Nanobody variants against a Streptosporangiales TLP18.3, Psb32 and MOLO-1 protein

A phenylalanine on one of the target's strands offered a broad, oily ring to the binder, a 123-residue nanobody. The target was the TLP18.3, Psb32 and MOLO-1 founding protein of phosphatase from Streptosporangiales, possibly a single domain of it.

Target sequence: MTMRGLTAAQADDVRQALLAAERRSGLRFGVFLGEPVGGRRHFAERLHAALGEEADDAVVVFVDVTGRALEIVTGERARRRLPDSACRLTAMSMATAFSVGDLIGGLLYGISALAEQSTARR

Starting nanobody: DVQLVESGGGLVQPGGSLRLSCAASGFTFSSYNMGWFRQAPGKEREFIGAIFRRGNLPFYAISEKGRFTISRDNSKNTLYLQMNSLRPEDTAVYYCAKIKRPSFITVEDVDYWGQGTLVTVSS

Structure prediction before any mutation:
């Protein structure tokens, strides 16, 4: 039924936030919660590459639920609108929320913040 | 019509292995991400993992490191779940799922469910 760590209602809130972020920004968003295979950053890069033709315009947020950590990977075209510094700041804020057990709050904030930052740099 | 038919379930002893199959029809299989879920008695349906339509990259939500392997054969329209080192807590009905969004996987993103196949791990 649920993503790990989210209720069905919370998962729907995340899905709606992703659709809104995609509409607002014109970028593709992927959010994945689970366990990395190997190193966290490398695994997130593999998830991003798996998006194929959409990868260049995509932002992937991988949440390592057990490790209470995340990675944000941007495609080449997405990076022009979401530089690494904006992603790092957003990731720090999300990690803070995760550290106190607020998975849903961290996700909703992070999605909204990434979309806002990408729109500001249009 | 979309059909997803799971097979390969059954009774197995702890430490044993099973390979589940899901035969898909009624859609272009290679165009969709596919997933496995399970539902233990008295519990909500739980996401196990998925495999992307491209690149054969599996993604797992379950923390049981290395015991489960998801694969697909697009030429046979078949999704697989290899389960090793099975434990009594793996007892559940296992469901094949067609995922509608390529970049987000939840139960609300499932288009179609299979009928399920029962796996019982017991001595």
């Amino acid at each position: 039924m649920t993503m790990r760590g989210l209720t069905a209602a919370q998962a729907d809130d995340v899905r709606q936030a992703l659709l809104a972020a995609e509409r607002r920004s014109g970028l593709r968003f992927g959010v994945f919660l689970g366990e990395p295979v190997g190193g966290r950053r490398h695994f997130a890069e593999r998830l991003h590459a798996a998006l194929g033709e959409e990868a260049d315009d995509a932002v992937v947020v991988f949440v390592d639920v057990t490790g209470r950590a995340l990675e944000i990977v941007t495609g080449e075209r997405a990076r022009r609108r979401l530089p690494d510094s904006a992603c790092r700041l957003t990731a720090m804020s999300m990690a803070t929320a995760f550290s106190v057990g607020d998975l849903i709050g961290g996700l909703l904030y992070g999605i909204s913040a990434l979309a806002e930052q990408s729109t500001a740099r249009r | 019509d979309v059909q997803l038919v799971e097979s390969g379930g059954g009774l197995v002893q702890p430490g044993g292995s099973l390979r589940l199959s899901c035969a898909a029809s009624g859609f272009t299989f290679s165009s969709y991400n596919m997933g496995w879920f399970r539902q233990a008695p008295g519990k909500e349906r739980e996401f196990i993992g998925a495999i992307f339509r491209r690149g054969n990259l599996p993604f797992y939500a379950i923390s049981e490191k290395g015991r489960f392997t998801i694969s697909r054969d697009n030429s046979k329209n078949t999704l697989y779940l290899q389960m090793n080192s099975l434990r009594p807590e793996d007892t559940a009905v296992y469901y094949c799922a067609k995922i509608k969004r390529p970049s987000f996987i939840t139960v609300e993103d499932v288009d179609y469910w299979g009928q399920g196949t029962l796996v019982t791990v017991s001595s």

All structures and binding outcomes here were computed, not measured. Numbering runs sequentially along each chain and follows no antibody scheme.

That ring was the target's Phe32. The nanobody's second binding loop, CDR2, lay against it and a nearby helix, while CDR3 hydrogen-bonded to the strand. Each mutant was made from, and compared with, the best design so far, called the reference.

Versus the starting reference, p.Ser103Leu in CDR3 was predicted to bind about equally well. Leucine kept serine's backbone hydrogen bond with target Val31, but traded a bond to Phe29 for packing against Arg28, Phe29, Gly30 and Leu51. Gain and loss may have cancelled, and serine stayed.

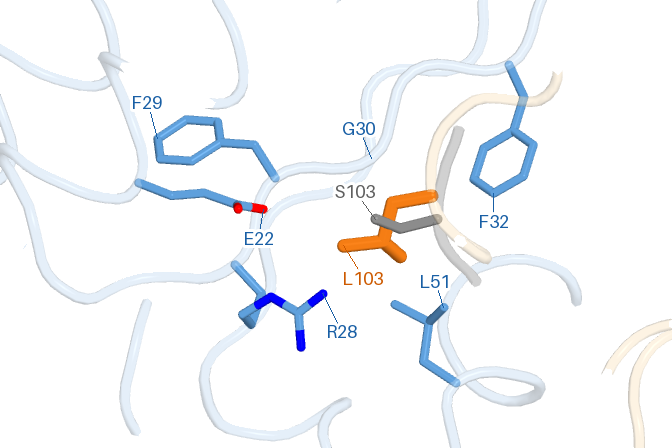
The p.Ser103Leu change near target Arg28, Phe29, Gly30 and Leu51, with the old side chain gray, the new one orange and target residues blue. Dashes in these pictures mark polar contacts in a single prediction; a bond that most other predictions lack is treated as absent in the text.

In CDR2, p.Leu57Pro was expected to lower affinity. Leucine had rested on the target helix at Arg46 and Leu47, and the mutant could not be placed reliably. Proline's short, rigid ring probably could not supply the same packing.

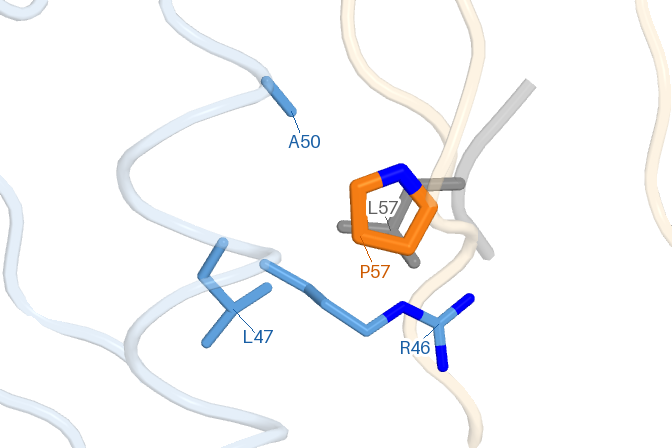
The p.Leu57Pro change beside target Arg46, Leu47 and Ala50.

Next came p.Thr106Ser in CDR3, which left predicted binding about the same. Threonine had leaned on target Met3, whereas serine only grazed Ala11 and Arg15. Binder Phe104 gained contacts with target Leu6 and Leu33, perhaps offsetting the lost methyl group. The reference stood.

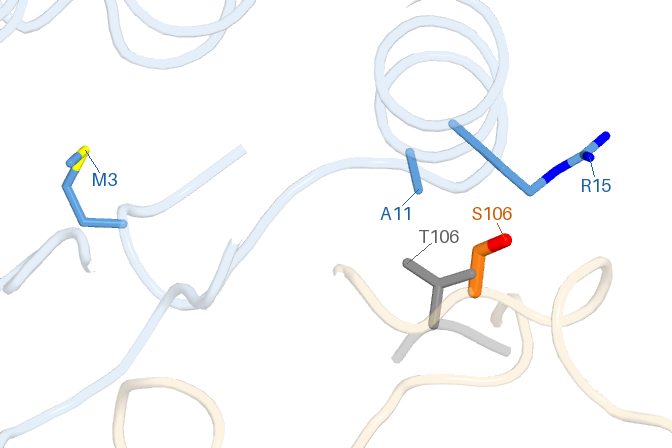
The p.Thr106Ser change with target Met3, Ala11 and Arg15.

Against the reference, p.Phe52Tyr in CDR2 was predicted to bind far worse. Phenylalanine had nestled among target Phe32, Leu47 and Ala50, and tyrosine gave no dependable complex. Its added hydroxyl may have been costly to bury among nonpolar groups.

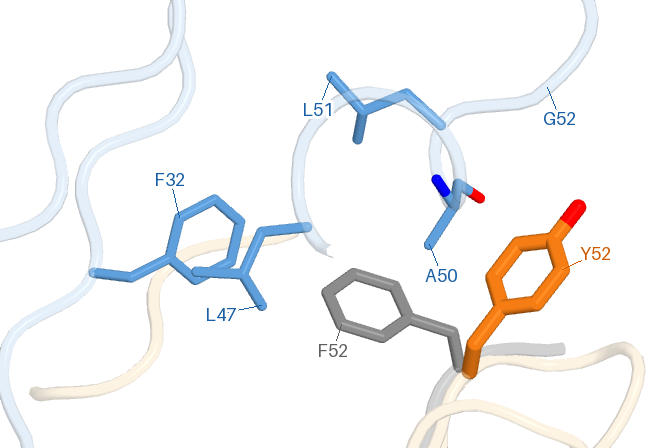
The p.Phe52Tyr change laid onto the reference pose, near target Phe32, Leu47 and Ala50.

The CDR2 change p.Pro58Leu was expected to lower affinity sharply. Proline had merely brushed target Phe43, yet the mutant's placement was uncertain. So slight a contact did not explain the loss, which may have come from altered loop shape.

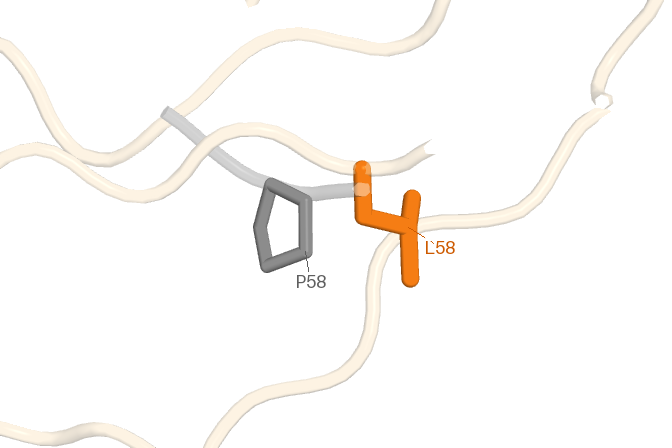
The p.Pro58Leu change, with no target residue close enough to draw.

Then came p.Phe59Gln in CDR2, which hurt predicted binding. The ring had touched target Phe32, Leu33, Gly34, Phe43, Leu47 and Phe62. Glutamine yielded no trustworthy arrangement, and its polar amide was presumably a poor match for this greasy pocket.

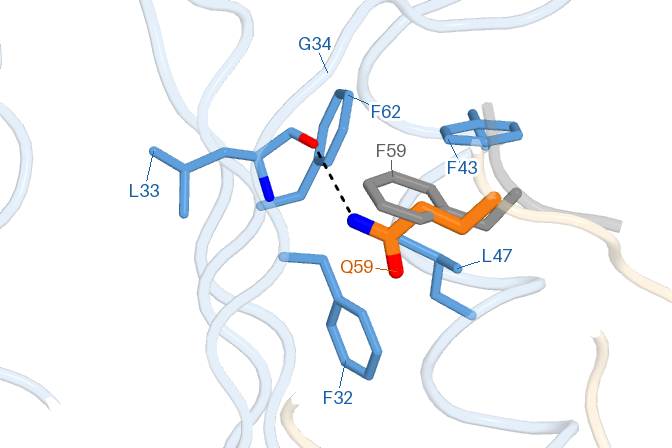
The p.Phe59Gln change among target Phe32, Phe43, Leu47 and Phe62.

Compared with the reference, p.Pro102Asp in CDR3 was predicted to bind far worse. Proline had lightly touched target Leu51 and Glu54, and the mutant had no well-defined position. Aspartate may have loosened the loop or been repelled by Glu54.

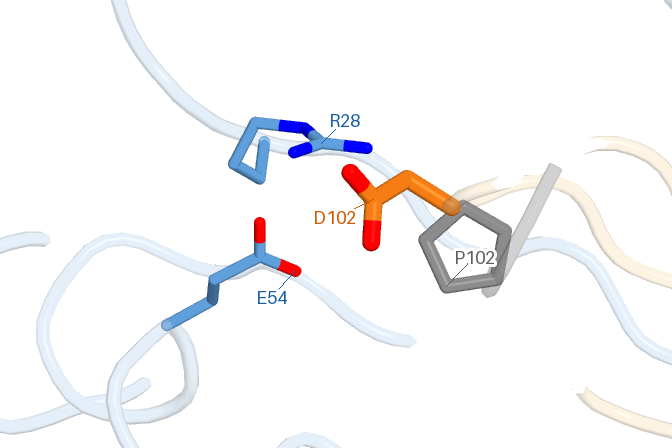
The p.Pro102Asp change laid onto the reference pose, near target Arg28 and Glu54.

Back in CDR2, p.Phe52Val was expected to reduce affinity. No reliable complex emerged, but valine was probably too short to span target Phe32, Leu47 and Ala50 as the ring had. Together with tyrosine, it suggested a need for both size and a wholly nonpolar side chain.

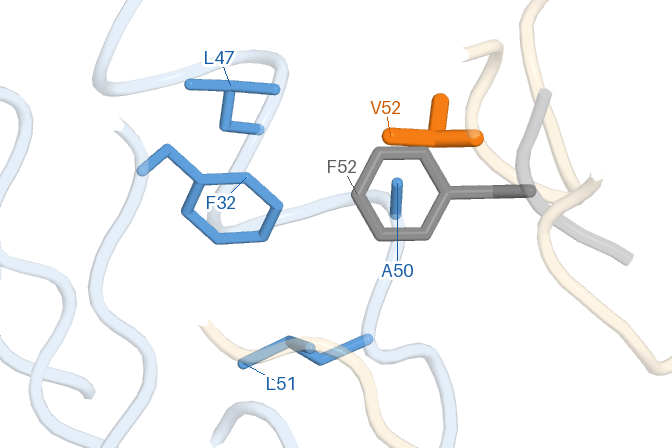
The p.Phe52Val change beside target Phe32, Leu47 and Ala50.

With p.Ser103Pro in CDR3, predicted binding hardly changed. Proline, which has neither a hydroxyl nor a backbone NH, gave up the hydrogen bonds to target Phe29 and Val31 and lay against Leu18. That nonpolar contact may have compensated, and the reference kept its serine.

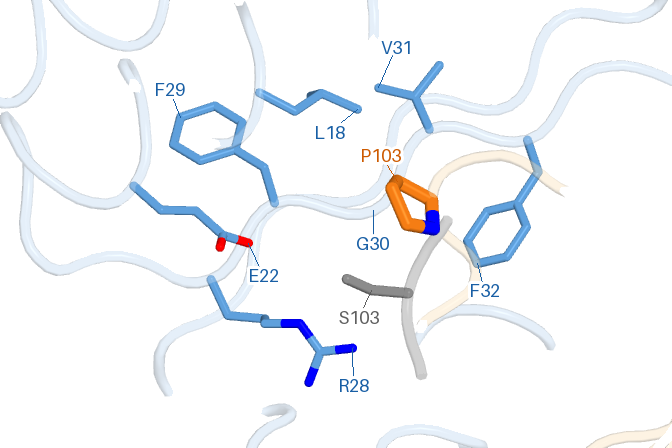
The p.Ser103Pro change with target Leu18, Phe29 and Val31.

Versus the reference, p.Ile105Leu in CDR3 was predicted to bind far better. Isoleucine had made no consistent contact, but leucine settled on target Phe32. Binder Pro102 also reached that ring and formed a backbone hydrogen bond to target Arg28, against which binder Arg101 now packed. Moving the side chain's branch one carbon outward apparently let the loop sit closer. This mutant became the reference.

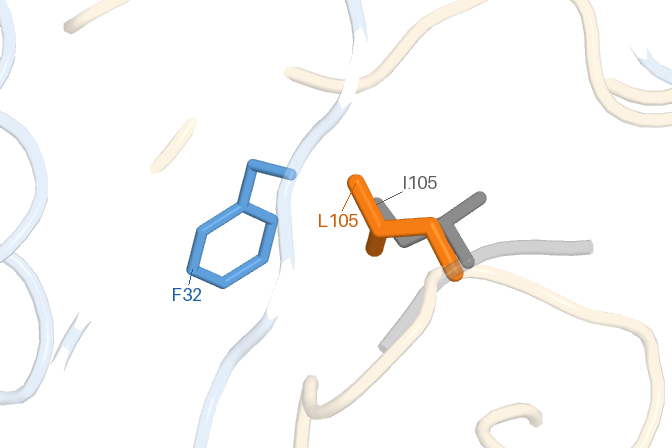
The p.Ile105Leu change beside target Phe32.

In the same loop, p.Pro102Ala was expected to lower affinity greatly. Proline had engaged target Phe32 and Arg28, while alanine left the docking uncertain. Since neutral alanine fared badly, as aspartate had, the missing proline ring seemed a likelier cause than charge alone.

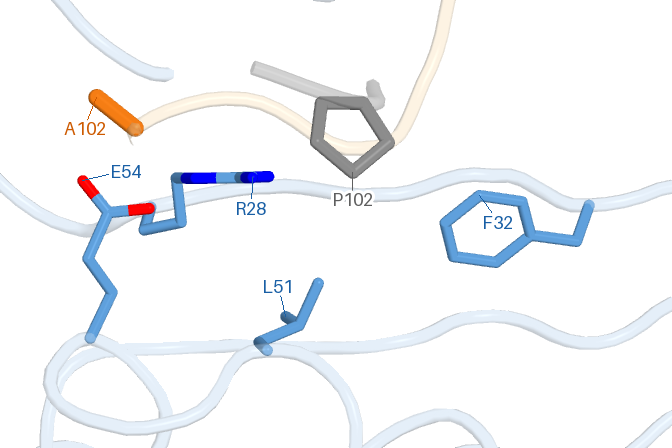
The p.Pro102Ala change laid onto the reference pose, near target Arg28 and Phe32.

Next was p.Phe59Trp in CDR2, which badly hurt predicted binding. Phenylalanine had filled the pocket lined by target Phe32, Phe43, Leu47 and Phe62, and tryptophan could not be positioned with confidence. Its double ring was probably too bulky.

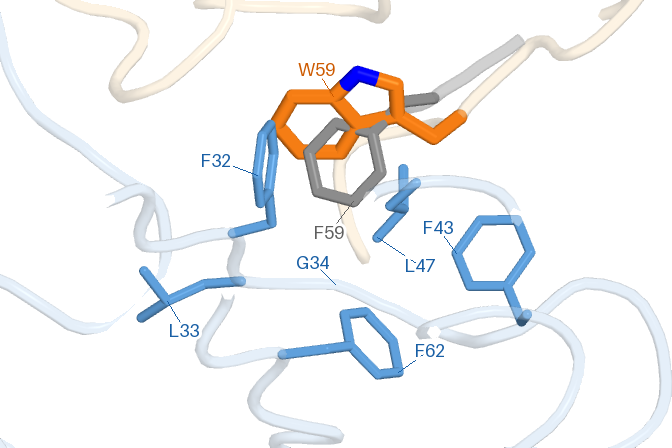
The p.Phe59Trp change among target Phe32, Phe43, Leu47 and Phe62.

Relative to the reference, p.Leu57Tyr in CDR2 was predicted to bind far worse. Leucine had fitted against target Phe43, Arg46 and Leu47, and tyrosine produced no convincing complex. With proline also disfavored, this helix surface seemed to suit a flexible, medium-sized hydrophobic residue.

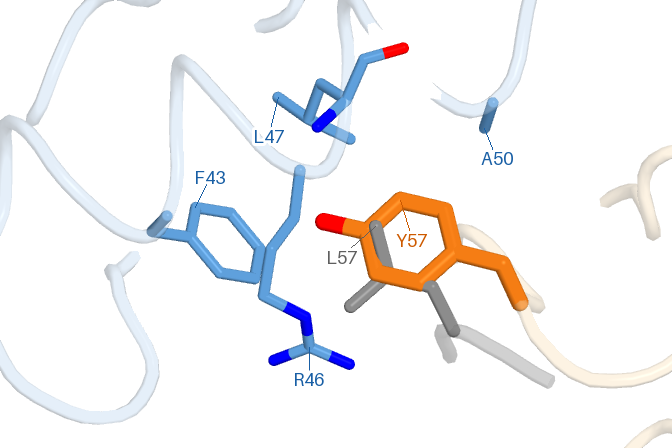
The p.Leu57Tyr change beside target Phe43, Arg46 and Leu47.

One position along, p.Pro58Ala was expected to weaken binding. Proline's faint contact with target Phe43 vanished, and binder Leu57 shifted from Phe43 to Ala50. Binder Arg101 lost its packing on target Arg28 and a salt bridge to Glu54. These scattered effects again suggested a structural role for the proline.

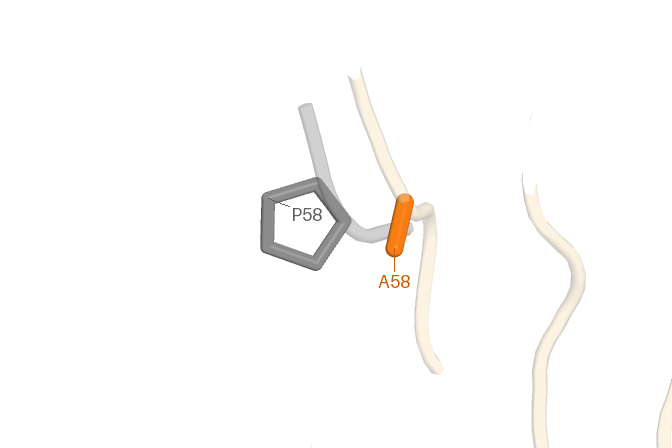
The p.Pro58Ala change, with no target residue near enough to show.

Then came p.Thr106Val in CDR3, which hurt predicted binding. In this reference, threonine touched target Met1 and hydrogen-bonded to Arg15, whereas valine only met Met3. Binder Leu57, Phe59 and Arg101 also lost some packing. Serine had been tolerated in the earlier reference, so the hydroxyl may have mattered more than the methyl.

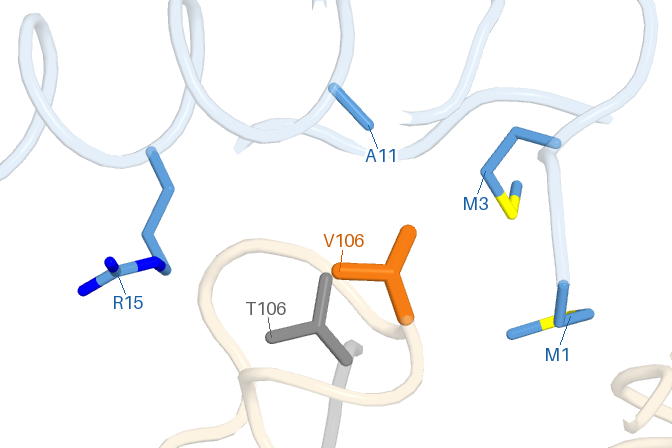
The p.Thr106Val change with target Met1, Met3 and Arg15.

Versus the reference carrying Leu105, p.Ser103Leu was predicted to bind far better. Leucine kept the backbone bond to target Val31 and added packing against Phe29 and the helix residues Arg15, Leu18 and Leu19. Binder Phe104 reached target Leu6, and binder Glu108 replaced Thr106 in hydrogen-bonding to target Arg15, although the salt bridge from binder Arg101 to target Glu54 was lost. The same change had been neutral alongside Ile105, so Leu105 probably seated the loop where this leucine could reach the helix. The mutant became the reference.

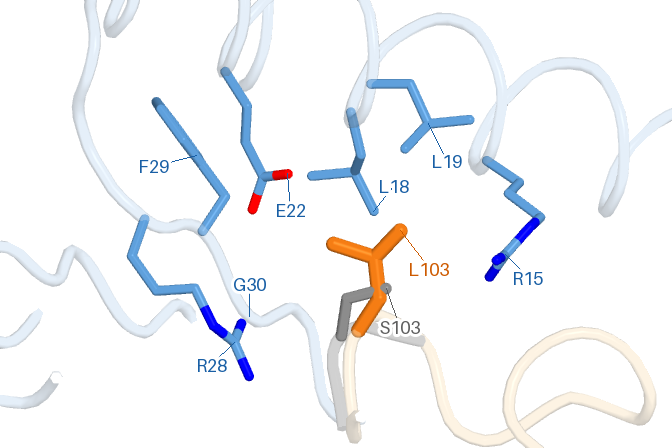
The p.Ser103Leu change near target Arg15, Leu18, Leu19 and Phe29.

In CDR2, p.Gly55Asp was expected to lower affinity steeply. Like glycine, aspartate only skimmed target Arg46, forming no salt bridge. Binder Phe104 gained contacts with target Met3 and Arg15, but binder Arg53 lost its salt bridge to target Glu53, and binder Arg101 and Leu103 lost packing on target Arg28 and Arg15, respectively. The loop may have relied on glycine's backbone freedom.

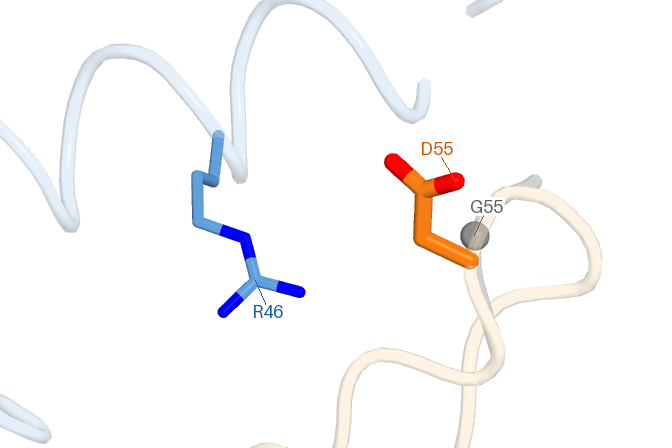
The p.Gly55Asp change beside target Arg46.

The best design overall carried p.Ile105Leu and p.Ser103Leu. It had a confidently modelled interface and was predicted to bind far better than the start.

Final nanobody: DVQLVESGGGLVQPGGSLRLSCAASGFTFSSYNMGWFRQAPGKEREFIGAIFRRGNLPFYAISEKGRFTISRDNSKNTLYLQMNSLRPEDTAVYYCAKIKRPLFLTVEDVDYWGQGTLVTVSS

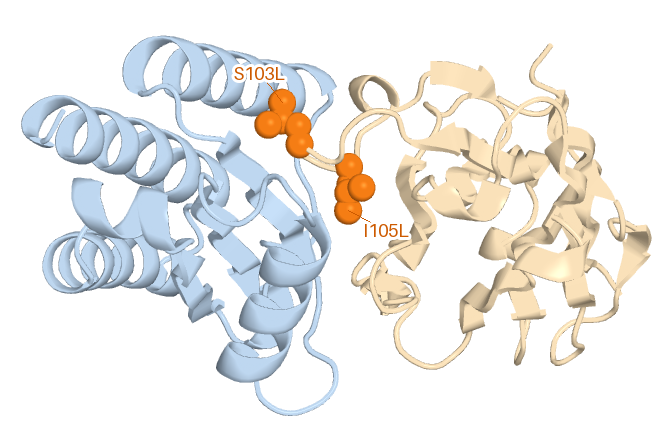
The whole final complex, with the target pale blue, the binder pale orange and the changed side chains, Leu103 and Leu105, as orange spheres.

The predictions favored closely fitted nonpolar side chains around the target's Phe32 strand and its neighboring helices. In the binder's CDR2, that meant phenylalanines at 52 and 59 and leucine at 57. In CDR3, it meant Leu105 on target Phe32 and, with that in place, Leu103 against the helix bearing target Leu18. Binder Phe104 also packed broadly, and salt bridges joined binder Arg53, Arg101 and Asp109 to target Glu53, Glu22 and Arg15, respectively, though these positions were never varied.

The predictions also favored keeping the binder's Gly55, Pro58 and Pro102, probably for loop shape, and a small hydroxyl-bearing residue at 106. The changes to avoid were replacing that glycine or those prolines, and making the side chains at 52, 57 and 59 smaller, bulkier or more polar.